Scientist: The target is a bacterial protein containing a DUF3368 domain. Its sequence is: MTAKLDASAIIYLSKADLLTLAAQVCGELVITTGVYQETVVRGQEAGYSDAGRIAKAVQDRRVRVVSLTEASRKRLEEAGFPPSLGMGEQETIIEALEQECLAVLDDGRARAAAVVLDTTLCRTETLLVEALVRNLIGLAEFEETLLRLARVRGMRPDDLAELLRLGRLIGEVLADERADTQSEESES

The starting design, a 65-residue minibinder, is: SIEEFIEEVKKAKTPQELLEFLKKYFLEDGKGFFGDTDEEDKEGIEVTRDRLEELLKKKKKKKKK

Predicted complex (target, then binder):
Amino acid sequence: MTAKLDASAIIYLSKADLLTLAAQVCGELVITTGVYQETVVRGQEAGYSDAGRIAKAVQDRRVRVVSLTEASRKRLEEAGFPPSLGMGEQETIIEALEQECLAVLDDGRARAAAVVLDTTLCRTETLLVEALVRNLIGLAEFEETLLRLARVRGMRPDDLAELLRLGRLIGEVLADERADTQSEESES
Amino acid sequence: SIEEFIEEVKKAKTPQELLEFLKKYFLEDGKGFFGDTDEEDKEGIEVTRDRLEELLKKKKKKKKK
């Protein structure tokens, strides 16, 4: 599986030190050259520390940078995106649509545009819930990483509390599944 | 849609079935994990939480019997 990240998604994941985990969940992380310009090039000029982390992730091949193909650029011009939607968001949505892969978008306007085009999408915190459901991380790591992401994004306290409660319930299901498999009442 | 998501959550009969649905929903239907708006997300999370809690309580009662 491959995921296309817009600028906010890769910045949040970088600031929360989650790029490696996100790559485990998604298989491959991809950004467009427009997103790279915004996050790495302009970010370094602005002195943002996450710009260096993103650049290293590209060097380490945890994140791949792609240019829009002629077909994708034509599709973008024809899509009729509202002018208020940023170019990085438009490129991310179109690339995800053209490559039939996941777009990671936290902005509601970008998400709405993706839904209209029938693009597969999720939020950054969805990656953490999926990691827990798939048992890639345990409950303690889920809670720690969610708190880091929430701080970076400025997640509403009520939303954070609900995700923490959901995580505890998922963790209980996974623990019960392990115990049921090892039950002496049911041979082997 | 959020309505379809909620219907599937309520149809799950075991906690494991609900987790398999959540995994499938993420991988096969990427229209937002719980919904497209903050209100829909909150509803989806609430329904999922309540259903998981209900199913886990039922499982514990069956295990005691």

Where does it sit?

Colleague: On a mostly helical surface. The target offers a hydrophobic stretch including Val129, Val133, Leu166, Leu169 and Val173, a patch around Met1 and Leu102, and charged residues such as Arg123, Asp159 and Glu172. The binder covers these with its second and third helices and the loop between them. All structures and binding effects here are computed predictions, not measurements.

Scientist: Take the starting design as the baseline. The binder's loop residue Phe34 rests on the target's Leu166. Is F34V likely to harm binding?

Colleague: Yes, likely harmful. Val34 makes no steady contact with the target, presumably because it is too short to reach as the ring does.

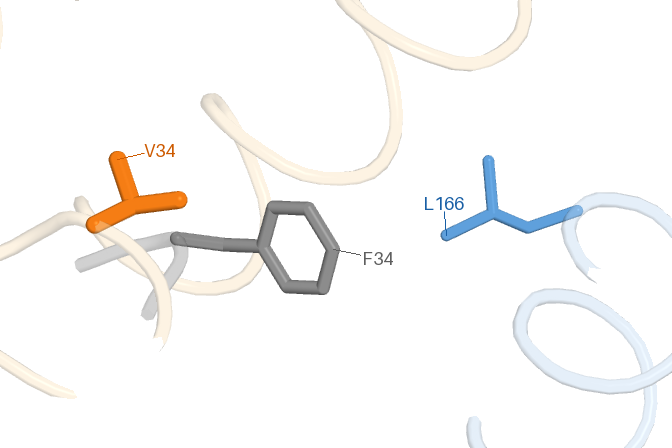
F34V beside the target's Leu166, with the old side chain gray, the new one orange and target residues blue. These views use one predicted model apiece and draw its polar contacts as dashes; some don't hold up in repeat predictions, and the text doesn't count them.

Scientist: Consider D29L, K42R and K63R together. The binder's Asp29 has no steady contact, Lys42 sits near the target's like-charged Arg156, and Lys63 pairs with its Asp180. Is predicted affinity left intact?

Colleague: It actually increases, and this variant becomes the baseline. Arg42 lies against Arg156 and forms a salt bridge with the target's Asp159, Arg63 pairs with both Asp176 and Asp180, and Leu29 stays off the interface. Arginine's broad charged tip may reach more partners, but no single replacement can take the credit. Phe34 loses its hold on Leu166 here, so that contact alone may not explain the valine result.

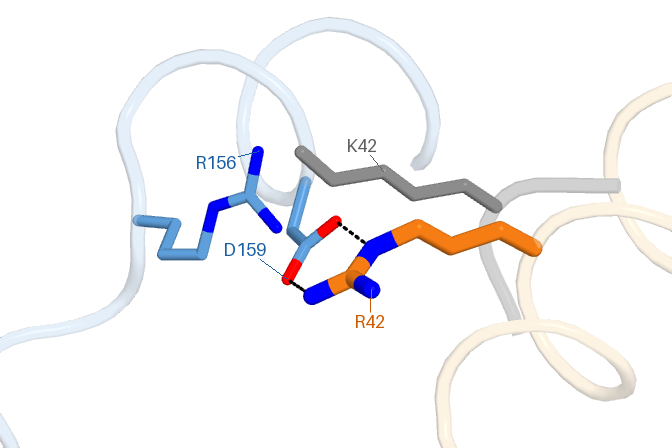
K42R with the target's Arg156 and Asp159.

Scientist: Now D38W, R42Q and L52M. The binder's Asp38 pairs with the target's Arg123, Arg42 with Asp159, and Leu52 touches Leu169. Does this variant improve predicted binding?

Colleague: No, it is a regression. Trp38 leans on Arg156, Gln42 hydrogen-bonds to Asp159, and Met52 reaches Val173 as well as Leu169. Giving up the salt bridges may cost more than the added packing returns, though the replacements can't be judged separately.

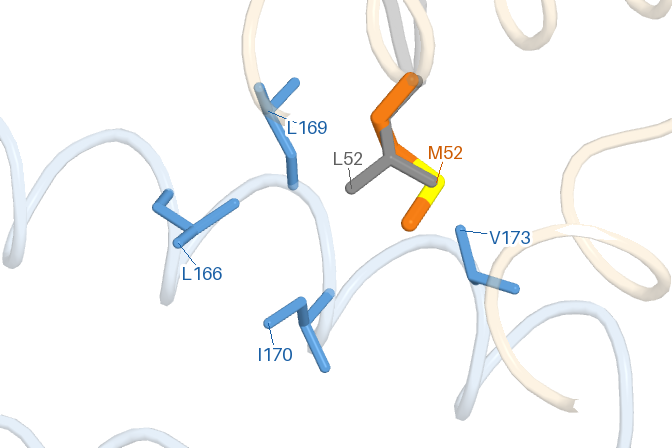
L52M with the target's Leu166, Leu169, Ile170 and Val173.

Scientist: The binder's Leu22, in the second helix, only grazes the target's Val133. Is L22W likely to be harmful?

Colleague: Yes, it likely weakens binding, even though Trp22 meets the target's Val129, Val133 and Leu166. The contacts don't explain the loss; perhaps the large ring crowds the interface.

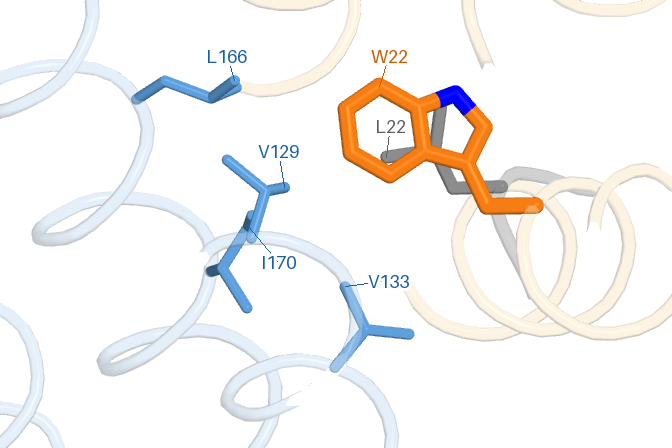
L22W with the target's Val129, Val133, Leu166 and Ile170.

Scientist: In the binder's loop, Gly32 makes a backbone hydrogen bond with the target's Leu121. Does G32P preserve affinity?

Colleague: Yes, predicted affinity is intact, and the baseline stays. Proline has no backbone NH to donate, and the hydrogen bond goes, but its ring settles against the target's Thr120, Leu121 and Cys122. That packing may compensate.

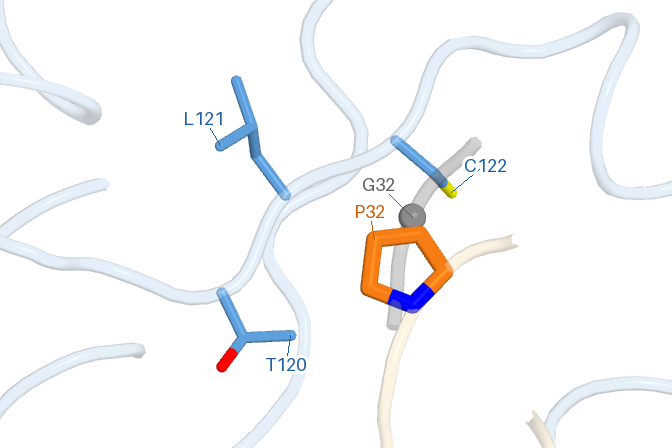
G32P with the target's Thr120, Leu121 and Cys122.

Scientist: Near the binder's C-terminus, Arg63 pairs with the target's Asp176 and Asp180. Is R63I an improvement?

Colleague: No, predicted binding is neither better nor worse. Ile63 has no steady contact, so those salt bridges appear dispensable, perhaps because the tail is exposed to water. This suggests the earlier gain owes more to position 42 or 29.

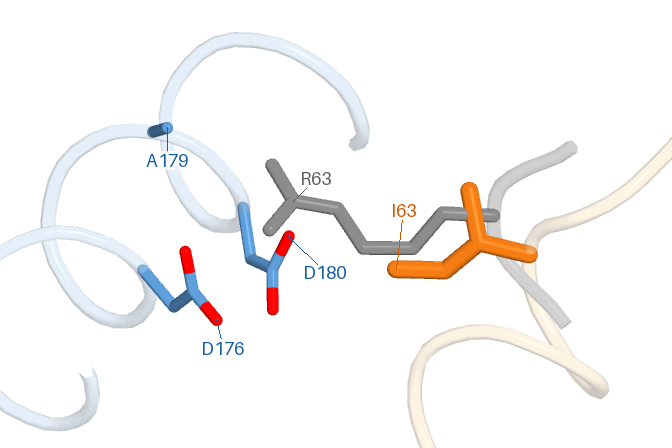
R63I with the target's Asp176, Ala179 and Asp180.

Scientist: The binder's loop residue Asp36 lies against the target's Val115. Is D36V likely to hurt binding?

Colleague: No, likely neutral. Val36 keeps that contact and adds a backbone hydrogen bond to the target's Arg111. A nonpolar side chain looks a natural partner for Val115, yet it brings no clear gain and isn't carried forward.

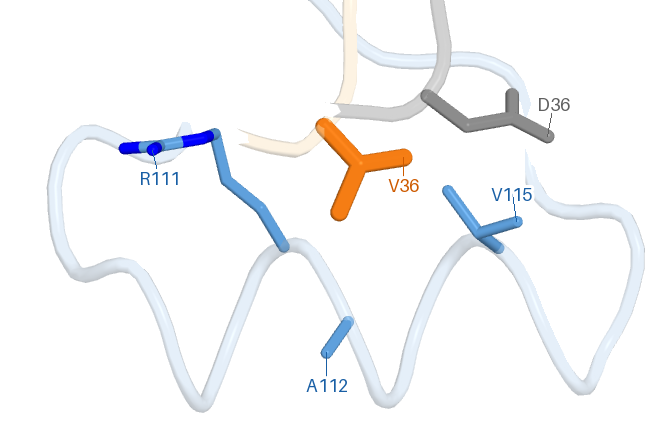
D36V with the target's Arg111, Ala112 and Val115.

Scientist: Gln16, in the binder's second helix, touches the target's Val173 and Glu177. Does affinity hold with Q16M?

Colleague: Yes, it is expected to hold about level. Met16 touches the same residues, so a flexible side chain of similar length seems to serve, with or without the amide.

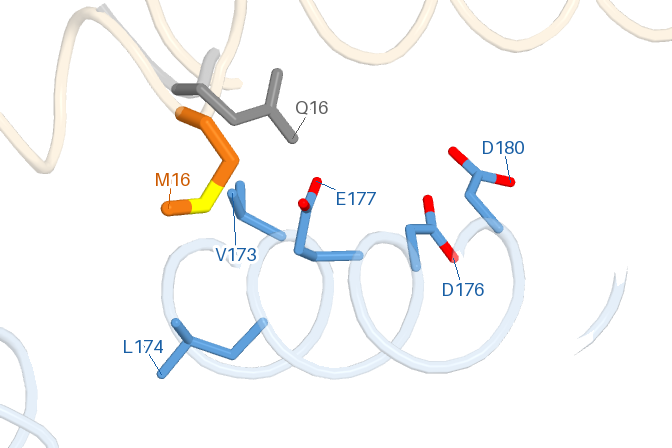
Q16M with the target's Val173, Leu174, Asp176, Glu177 and Asp180.

Scientist: Lys60, in the binder's third helix, forms a salt bridge with the target's Glu172. Does K60R bind better?

Colleague: No, the prediction is about the same. Arg60 makes the same salt bridge and finds no new partner, which probably explains why little changes.

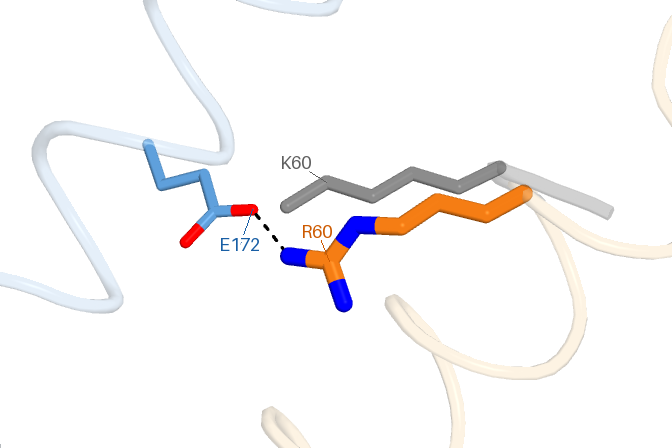
K60R with the target's Glu172.

Scientist: What about P15I, F33L and D36E together? The binder's Pro15 touches the target's Val173, Phe33 covers Thr126 and Val129, and Asp36 meets Val115. Are they likely to do harm?

Colleague: Yes, predicted binding is much worse. Ile15 and Glu36 keep the old partners, but Leu33 retains only Thr126. The binder's Phe26 also loses Thr126, and Gly32 loses its hydrogen bond to Leu121. Removing the ring may unseat the loop, though either of the other replacements could contribute.

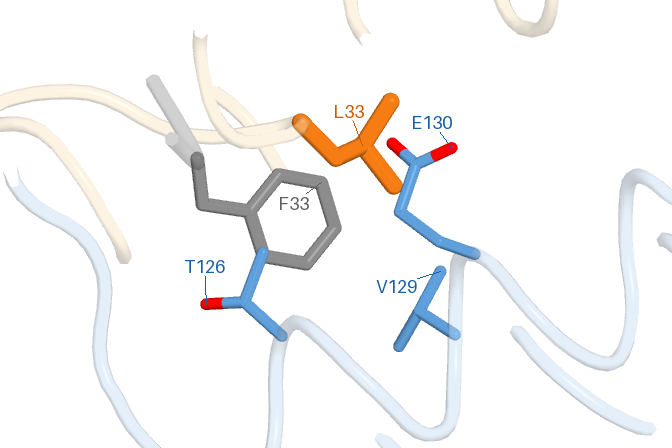
F33L with the target's Thr126, Val129 and Glu130, showing the old binder laid onto the new pose.

Scientist: Back to the binder's Lys60 and its pairing with the target's Glu172. Does K60H leave affinity intact?

Colleague: Yes, as modelled. His60 gives up the salt bridge and instead rests against the target's Asp176, with a hydrogen bond. Lysine, arginine and histidine fare alike, so a polar contact with either acid seems sufficient. The baseline keeps lysine.

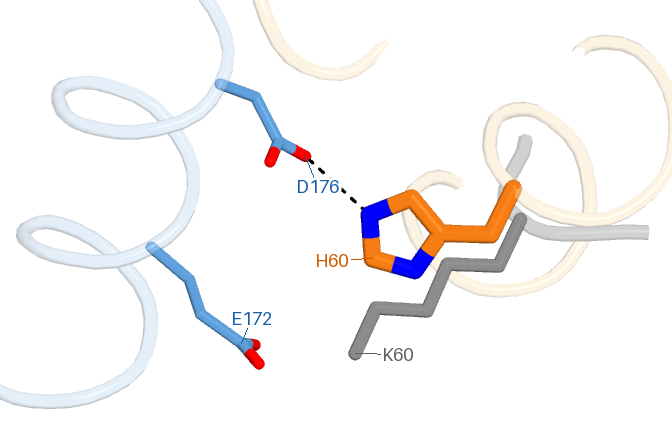
K60H with the target's Glu172 and Asp176.

Scientist: Leu19, in the binder's second helix, sits among the target's Val133, Val173 and Leu174. Is L19R a step forward?

Colleague: No, computed binding is about unchanged. Arg19 still touches Val173 and Leu174, hydrogen-bonds to the backbone of Val133 and forms a salt bridge with the target's Glu177. Its slender stem probably stands in for leucine while its charged tip finds polar partners.

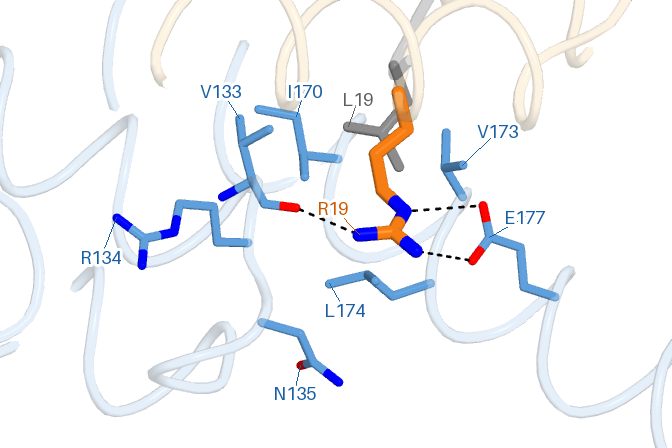
L19R with the target's Val133, Arg134, Asn135, Ile170, Val173, Leu174 and Glu177.

Scientist: Take the same leucine, with the same neighbors. Is L19W likely to be harmful?

Colleague: Yes, and the predicted loss is large. Trp19 also hydrogen-bonds to the Val133 backbone and touches Val173, Leu174 and Glu177, while the binder's Gln16 loses Glu177. These contacts resemble arginine's, minus the salt bridge, so shape may be the difference: a broad, rigid ring cannot bend to fit.

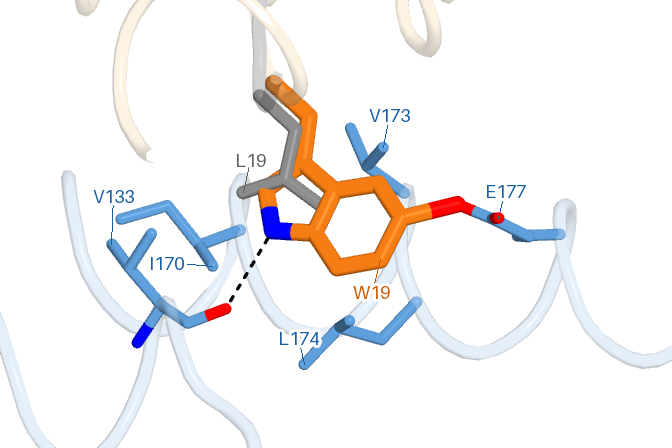
L19W with the target's Val133, Ile170, Val173, Leu174 and Glu177.

Scientist: The binder's loop residue Gly30 just brushes the target's Leu102 and Thr120. Does G30Q leave affinity where it is?

Colleague: No, predicted affinity increases, and this variant becomes the baseline. Gln30 reaches the target's Met1. The binder's Phe33 gains a backbone hydrogen bond to Thr126, Phe34 regains Leu166 and Leu22 meets Val133, while some contacts lapse, including Gly32's hydrogen bond. The gain may come from both the added side chain and a reseated loop.

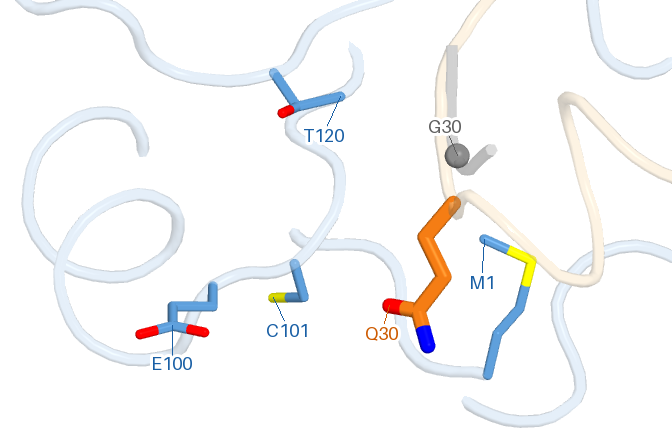
G30Q with the target's Met1, Glu100, Cys101 and Thr120.

Scientist: Now F26L, G32P and R42K. The binder's Phe26 nestles among the target's Met1, Val25, Leu102, Leu127 and Glu130. Gly32 lightly touches Leu102 and the stretch from Thr120 to Cys122, and Arg42 pairs with Asp159. Is this variant an improvement?

Colleague: No, a large predicted regression. Leu26 keeps only Glu130, Pro32 touches Leu121, and Lys42 hardly reaches Asp159. The binder's Phe33 also loses its hydrogen bond to Thr126. G32P alone is neutral on the earlier baseline, so the vacated hydrophobic patch and the lost salt bridge are the likelier causes, though neither is isolated.

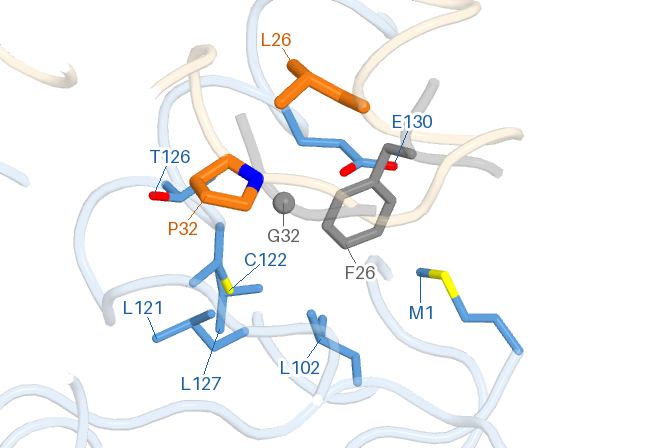
F26L and G32P with the target's Met1, Leu102, Leu121, Cys122, Thr126, Leu127 and Glu130.

Scientist: Which design comes out best overall?

Colleague: The one carrying D29L, G30Q, K42R and K63R. It is predicted to bind better than the start, with a confidently modelled interface. Its sequence is: SIEEFIEEVKKAKTPQELLEFLKKYFLELQKGFFGDTDEEDREGIEVTRDRLEELLKKKKKKRKK

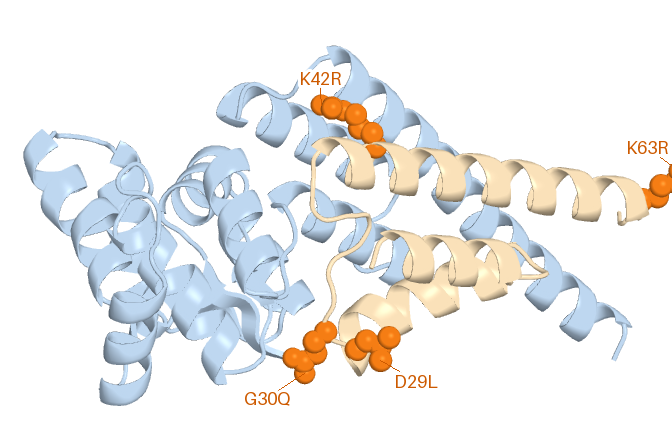
The final complex, with the target pale blue, the binder pale orange and the side chains that differ from the start as orange spheres.

Scientist: So what does this target want from a binder?

Colleague: The predictions favor aromatic side chains at binder positions 26, 33 and 34: Phe26 in the target's patch around Met1 and Leu102, Phe33 over Thr126 and Val129, and Phe34 near Leu166. They favor glutamine over glycine at 30, reaching Met1, and leucines at 19 and 22 beside Val133, with arginine tolerated at 19. The binder's third helix lays Leu52 and Leu56 along the target's Leu169 and Val173, and appears best with Asp38 facing Arg123 and Arg42 facing Asp159. The evidence for positions 26, 33, 38 and 42 comes only from combined replacements.

Binder positions 16, 32, 36, 60 and 63 tolerate the single replacements tried, without predicted benefit. The predictions argue against tryptophan at 19 or 22, against shrinking the phenylalanines, and against trading away the salt bridges at 38 and 42.